Side-chain substitutions in a minibinder against a bacterial DUF1801 protein

The starting design was a 65-residue minibinder modelled against the helices and an adjoining loop of a bacterial DUF1801 domain-containing protein. All structures and outcomes described here were computed, and none was checked by experiment.

Target sequence: MQWEAITLEALYDKILAAEEQMQGELWRFWQLIQIFPEKWQQTPYGKHGGGFWVVAVVGKNIIWYNDIEEGFNLSSYEQYGSFRDYWCNQDELAEPVQALLTEIKMGGGGFGQAGPPQNMYA

Starting binder sequence: MRVVMAKTEEEVKEKAEKVSESLGGDVKIVEFLMEENGEEKYVAMILEKDIDPEIEAAFVGLKIN

Predicted starting complex, target first:
Amino acid sequence: MQWEAITLEALYDKILAAEEQMQGELWRFWQLIQIFPEKWQQTPYGKHGGGFWVVAVVGKNIIWYNDIEEGFNLSSYEQYGSFRDYWCNQDELAEPVQALLTEIKMGGGGFGQAGPPQNMYA
Amino acid sequence: MRVVMAKTEEEVKEKAEKVSESLGGDVKIVEFLMEENGEEKYVAMILEKDIDPEIEAAFVGLKIN
Repeated sequence: MQWEAITLEALYDKILAAEEQMQGELWRFWQLIQIFPEKWQQTPYGKHGGGFWVVAVVGKNIIWYNDIEEGFNLSSYEQYGSFRDYWCNQDELAEPVQALLTEIKMGGGGFGQAGPPQNMYA
Repeated sequence: MRVVMAKTEEEVKEKAEKVSESLGGDVKIVEFLMEENGEEKYVAMILEKDIDPEIEAAFVGLKIN
């Protein structure tokens, strides 16, 4: 069987299914961090499919879909548009979204200057 | 906001209606056509009624090219 990269419409079907599992704070967090999917470069595994679809960006963190192993993953990046860390998790989208939210809540000090973070809802 | 996409108008409308029903029907649906790799794709955004108009415009702007 010849492997083919996931289409954007199939990706949105997976996103939609995962969104049905998100409620409350997780749902609102996902709404804040998501982007219109973009293909980012990843070497060497991303070359065959022209990159991997990135669906969320928060600081130096991305959530992306591994269409070879069929799952959403969380990685860091150095330059916008590419990343190095390749993971083979077969998680649905809600899992890395929750993991990132948990990491921010446990490790973040809020915004560094003043007041609660209001601009995350824009 | 939720997004559905399909290769035909009929399919995208069907997907969007299912989402609308799951949300209780109190939604705004915005449909448009986009092109990806030379192929036309039908897109529907399903918005809860009080969505910020700037968010809606940004999504449409990104997809129109």

The binder's first strand laid Arg2, Val3 and Met5 across a largely hydrophobic surface that included target Leu8, Tyr12, Leu16 and Trp27, while the backbone of binder Met1 hydrogen-bonded to target Gln31. Binder Lys15 and Lys41 formed salt bridges with target Asp13 and Glu9, respectively, and binder Met34 and Lys63 rested against Phe36 in the target loop. Each candidate was made from the best design so far, the incumbent, and compared with it.

1. K15G removed the side chain in the binder's first helix that paired with target Asp13. According to the model, it likely diminished binding. The candidate could not be placed reliably on the target. Loss of the salt bridge was a plausible cause, although glycine may also have loosened the helix.

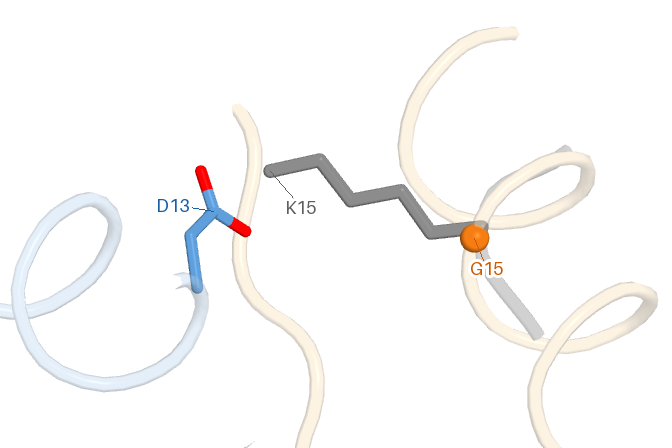
K15G overlaid on the earlier pose near target Asp13, with the old side chain in gray, the new residue in orange and the target in blue. Dashes in these pictures mark polar contacts in a single prediction; a bond that most other predictions lack is treated as absent in the text.

2. I55W enlarged a residue in the binder's second helix that had no stable contact with the target. For predicted binding, the substitution was inconsequential, and it was not kept. Tryptophan found no lasting contact either, which suggested that the position lay outside the interface.

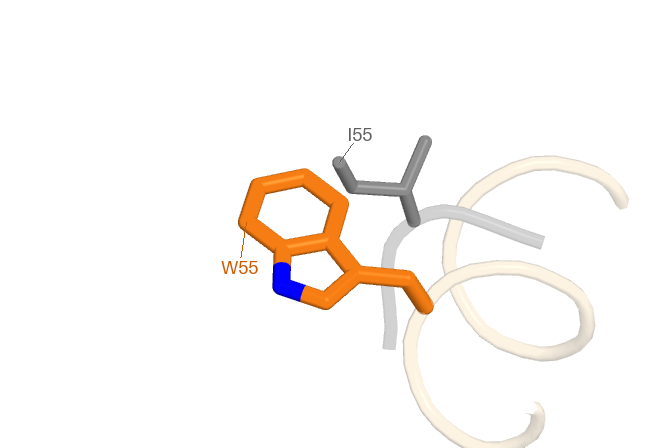
I55W, with the old binder overlaid on the new pose and no target residue near enough to draw.

3. R2W replaced the first-strand arginine that lay against target Leu16 and Trp27. The computed outlook for binding was negative. No dependable pose emerged. Tryptophan might seem a natural partner for those hydrophobic residues, but its rigid rings may have fitted less well than arginine's flexible, charged chain.

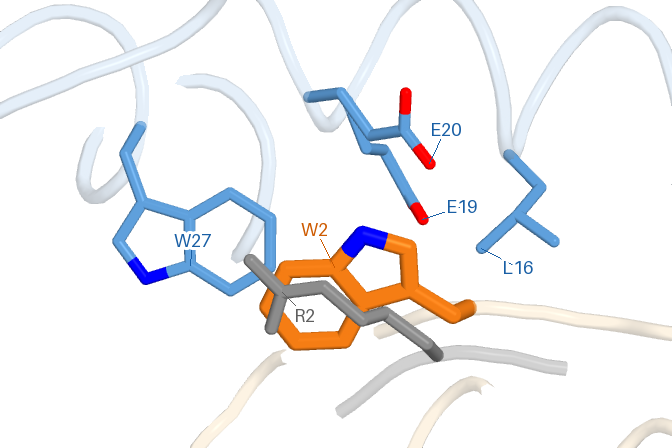
R2W overlaid on the earlier pose beside target Leu16, Glu19, Glu20 and Trp27.

4. V3A trimmed the first-strand valine that touched target Tyr12. The prediction was reduced binding. The model became unsure where the binder sat. Valine favors strands and offers a branched nonpolar surface to an aromatic ring, so alanine could have cost both packing and strand stability.

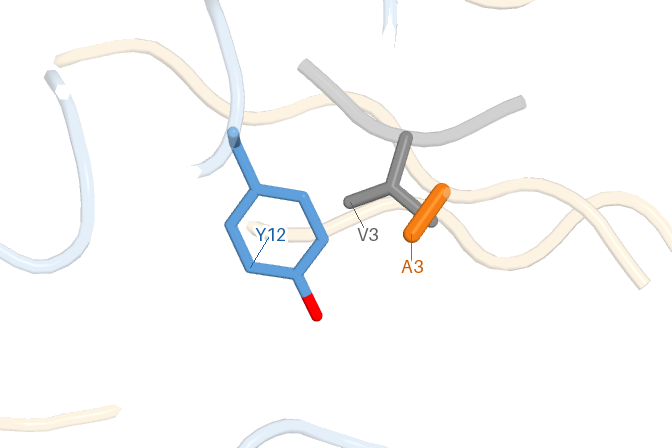
V3A beside target Tyr12.

5. K15N put a neutral amide in place of the helical lysine that bridged to target Asp13. This variant was predicted to bind less tightly than the incumbent. Its position on the target was uncertain. Asparagine can form hydrogen bonds, so polarity alone apparently could not replace lysine's charge and reach.

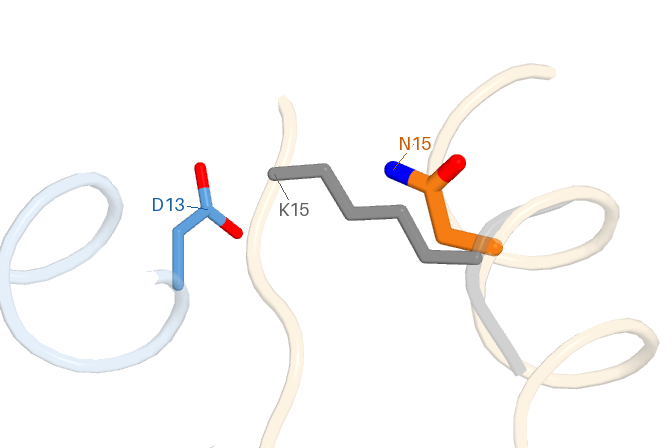
K15N overlaid on the earlier pose near target Asp13.

6. R2Y placed a phenol ring where the first-strand arginine met target Leu16 and Trp27. With this change, the candidate was expected to fall short of the incumbent in binding. It had no well-defined pose. As with tryptophan, an uncharged ring seemed a poor substitute for arginine's shape or charge.

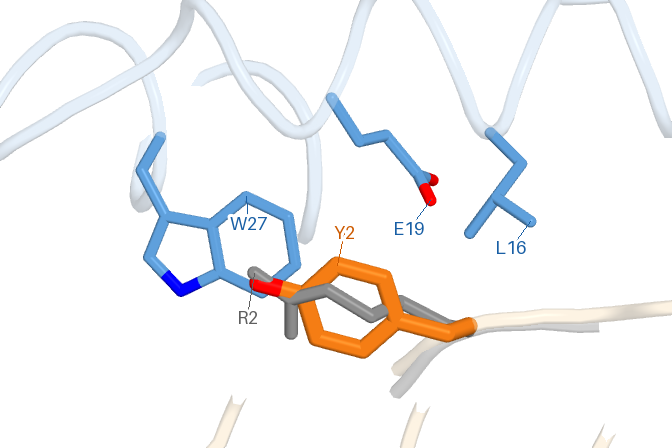
R2Y overlaid on the earlier pose beside target Leu16, Glu19 and Trp27.

7. M5E introduced an acid where the first-strand methionine nestled among target Leu8, Glu9 and Tyr12. The model indicated that binding likely weakened, and the starting design remained the incumbent. No trustworthy complex was obtained. A carboxylate there would probably have been costly to bury and repelled by target Glu9.

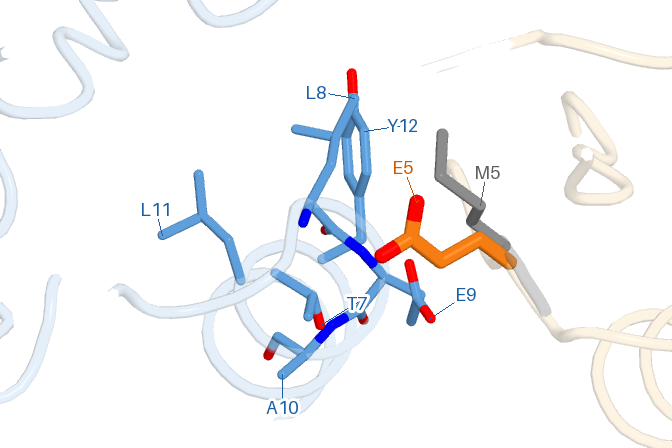
M5E overlaid on the earlier pose, with target residues including Leu8, Glu9 and Tyr12.

8. K63M exchanged a binder loop lysine, which leaned on target Phe36, for an uncharged chain of similar length. For predicted binding, this was beneficial, and the candidate became the incumbent. Met63 touched both Tyr12 and Phe36 of the target. Binder Met1 and Leu62 also reached target Phe36, while binder Met34 lost that contact and binder Lys7 left target Glu9. Methionine plausibly suited the aromatic surface better than lysine, though the surrounding shifts may have contributed.

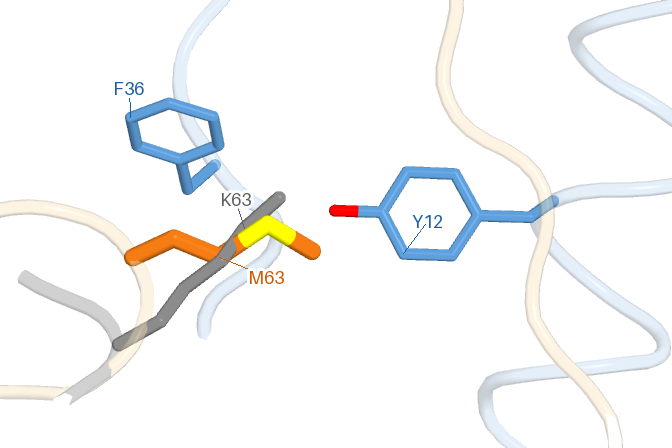
K63M beside target Tyr12 and Phe36.

9. M5E, now made alongside the retained Met63, again replaced the methionine lying against target Leu8, Glu9 and Tyr12. Its computed binding outlook was strongly negative. The model again failed to settle on a pose, suggesting that the new loop contacts could not offset an acid in this mostly nonpolar site.

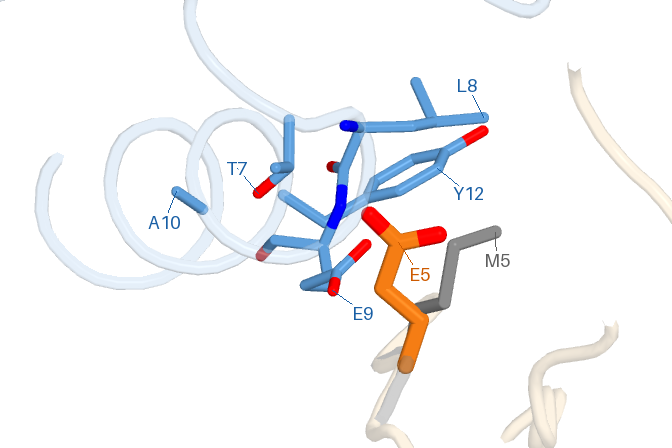
M5E overlaid on the earlier pose near target Thr7, Leu8, Glu9, Ala10 and Tyr12.

10. K15A shortened the binder's partner for target Asp13 to a methyl group. The prediction was sharply reduced binding. No convincing placement was found. Because alanine favors helices, this result pointed to the missing salt bridge, more than helix disruption, as the problem shared with glycine and asparagine.

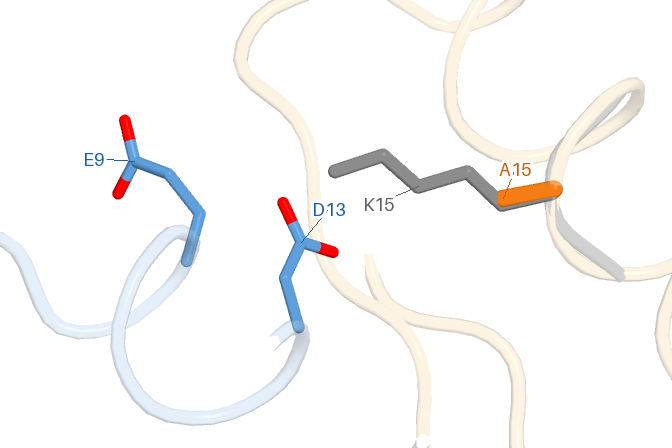
K15A overlaid on the earlier pose near target Glu9 and Asp13.

11. F59K put lysine in place of a second-helix phenylalanine that only grazed target Phe36. The variant was predicted to bind far more tightly than the incumbent and replaced it, carrying F59K + K63M. Lys59 itself made no persistent target contact. Elsewhere, binder Met5 and Met34 gained contact with target Phe36, and binder Val60 with target Gln34. Binder Met1 left target Phe36, and binder Met63 lost both its aromatic partners. The benefit therefore seemed indirect: removing the bulky ring may have let neighboring residues settle against the target loop.

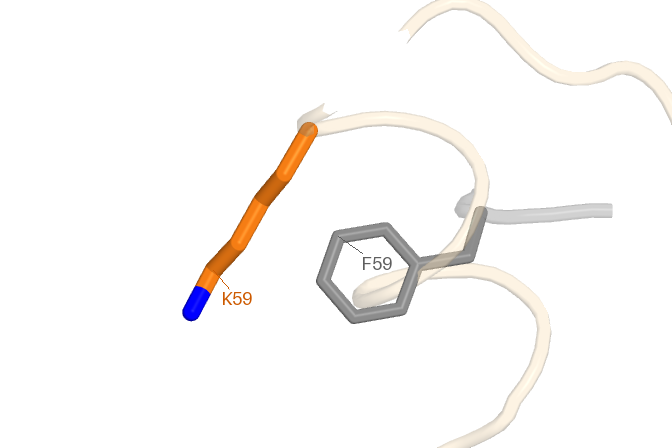
F59K, with the old binder overlaid on the new pose and no target residue near enough to draw.

12. R2A cut away most of the first-strand side chain that covered target Leu16 and Trp27. Given this substitution, binding was expected to fall far below the incumbent's. The bound arrangement became uncertain. With a small residue now disfavored as well as two aromatics, excess bulk could not be the whole explanation, and arginine's length and charge probably mattered in themselves.

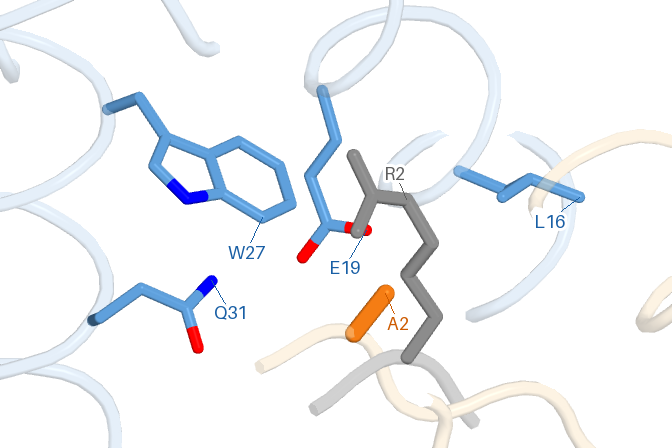
R2A beside target Leu16, Glu19, Trp27 and Gln31.

13. G61F added a large ring at a binder loop glycine that only brushed target Phe36. By the model's account, it likely diminished binding greatly. Phe61 found no stable partner, binder Met5 lost target Phe36, and binder Val60 lost its packing against target Gln34 and Ile35. Glycine's small size or backbone freedom may have been needed to seat this segment.

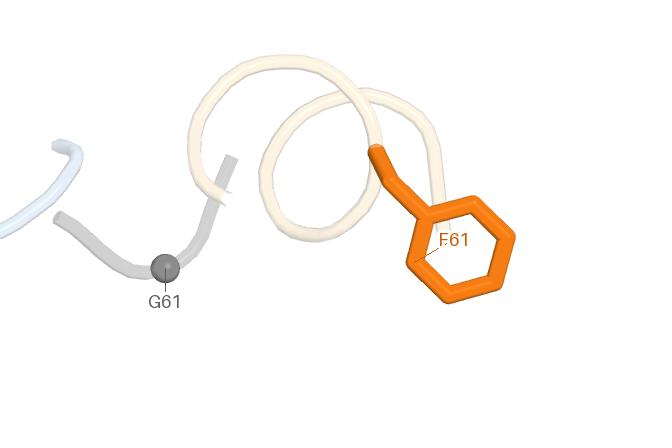
G61F, with the old binder overlaid on the new pose and no target residue close enough to show.

14. K15D reversed the charge of the first-helix residue paired with target Asp13. For modelled binding, the change was very harmful. It yielded no reliable pose. Like the other replacements at this position, aspartate could not form the salt bridge, and it may have added repulsion.

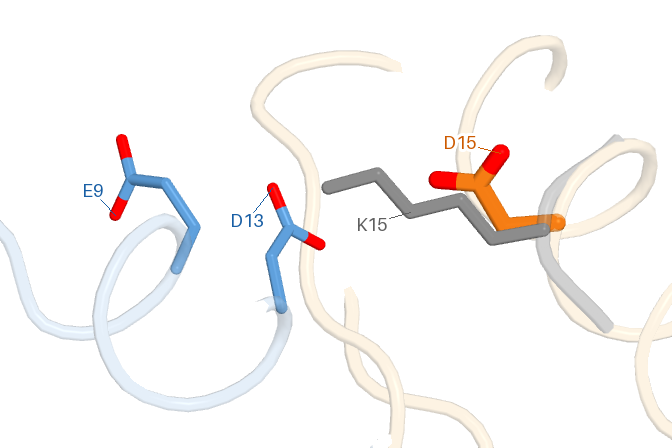
K15D overlaid on the earlier pose near target Glu9 and Asp13.

15. M34K introduced a charge at the second-strand methionine that rested on target Phe36. The predicted outlook for binding was much worse. Lys34 still touched that ring, but binder Val60 lost its packing with target Gln34 and Ile35 and its backbone hydrogen bond to target Phe36. A charged group beside this nonpolar cluster may have unsettled the fit against the target loop.

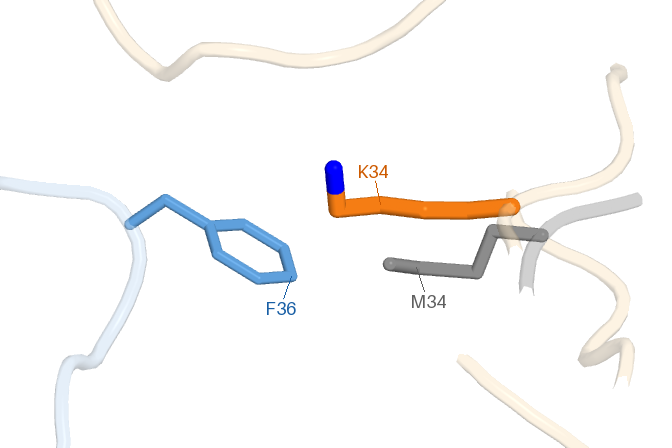
M34K beside target Phe36.

16. V60I added one carbon to the second-helix valine that touched target Gln34 and Ile35 and shared a backbone-to-backbone hydrogen bond with target Phe36. The prediction was enhanced binding, and the candidate became the incumbent. Ile60 preserved those interactions and also packed against target Phe36. The slightly longer branched side chain probably filled spare room without displacing the backbone.

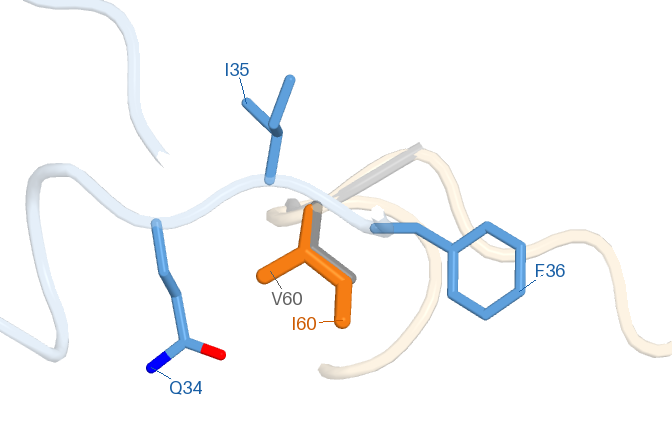
V60I beside target Gln34, Ile35 and Phe36.

17. E17K reversed the charge of a first-helix glutamate that had no consistent target contact. The variant was expected to roughly equal the incumbent in binding and was not carried forward. Lys17 did not engage the target either, suggesting that extra positive charge was of little use without a partner.

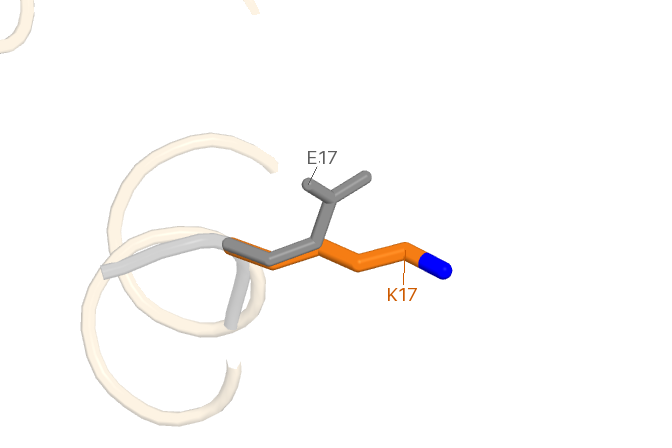
E17K, with no target residue near enough to draw.

The best design overall carried F59K + V60I + K63M. It had a confidently modelled interface and was predicted to bind far better than the starting design.

Final binder sequence: MRVVMAKTEEEVKEKAEKVSESLGGDVKIVEFLMEENGEEKYVAMILEKDIDPEIEAAKIGLMIN

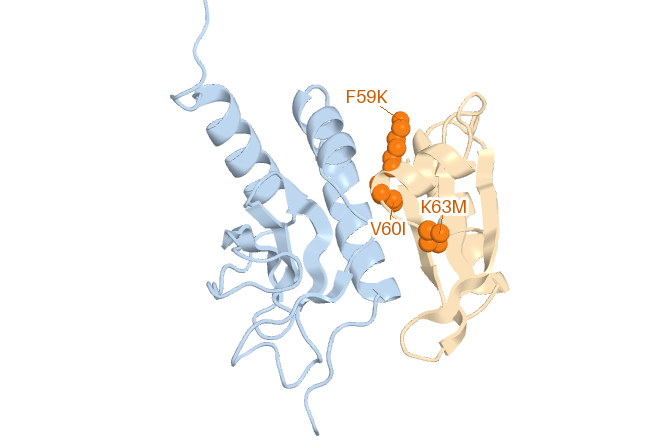
The final complex, with the target in pale blue, the binder in pale orange and side chains that differ from the start as orange spheres.

Along the target's helices, the predictions favored nonpolar packing flanked by well-placed positive charges. Binder Val3 supplied a branched side chain for target Tyr12, and binder Met5 a flexible hydrophobic one reaching target Leu8, Glu9, Tyr12 and Phe36. Binder position 15 favored lysine opposite target Asp13. Position 2 favored arginine, which in the final model both covered target Leu16 and Trp27 and formed a salt bridge with target Glu19. Binder Lys41 also paired with target Glu9, but was never varied.

At the target loop from Gln34 to Phe36, the predictions favored a close hydrophobic fit: methionine at binder position 34, isoleucine at 60 with its backbone hydrogen bond intact, and glycine beside it at 61. Binder Lys59 and Met63 each improved predicted binding when introduced, yet neither held a stable target contact in the final model. The changes to avoid were removing the positive side chains at binder positions 2 and 15, shrinking 3, placing an acid at 5 or a lysine at 34, and adding a bulky ring at 61.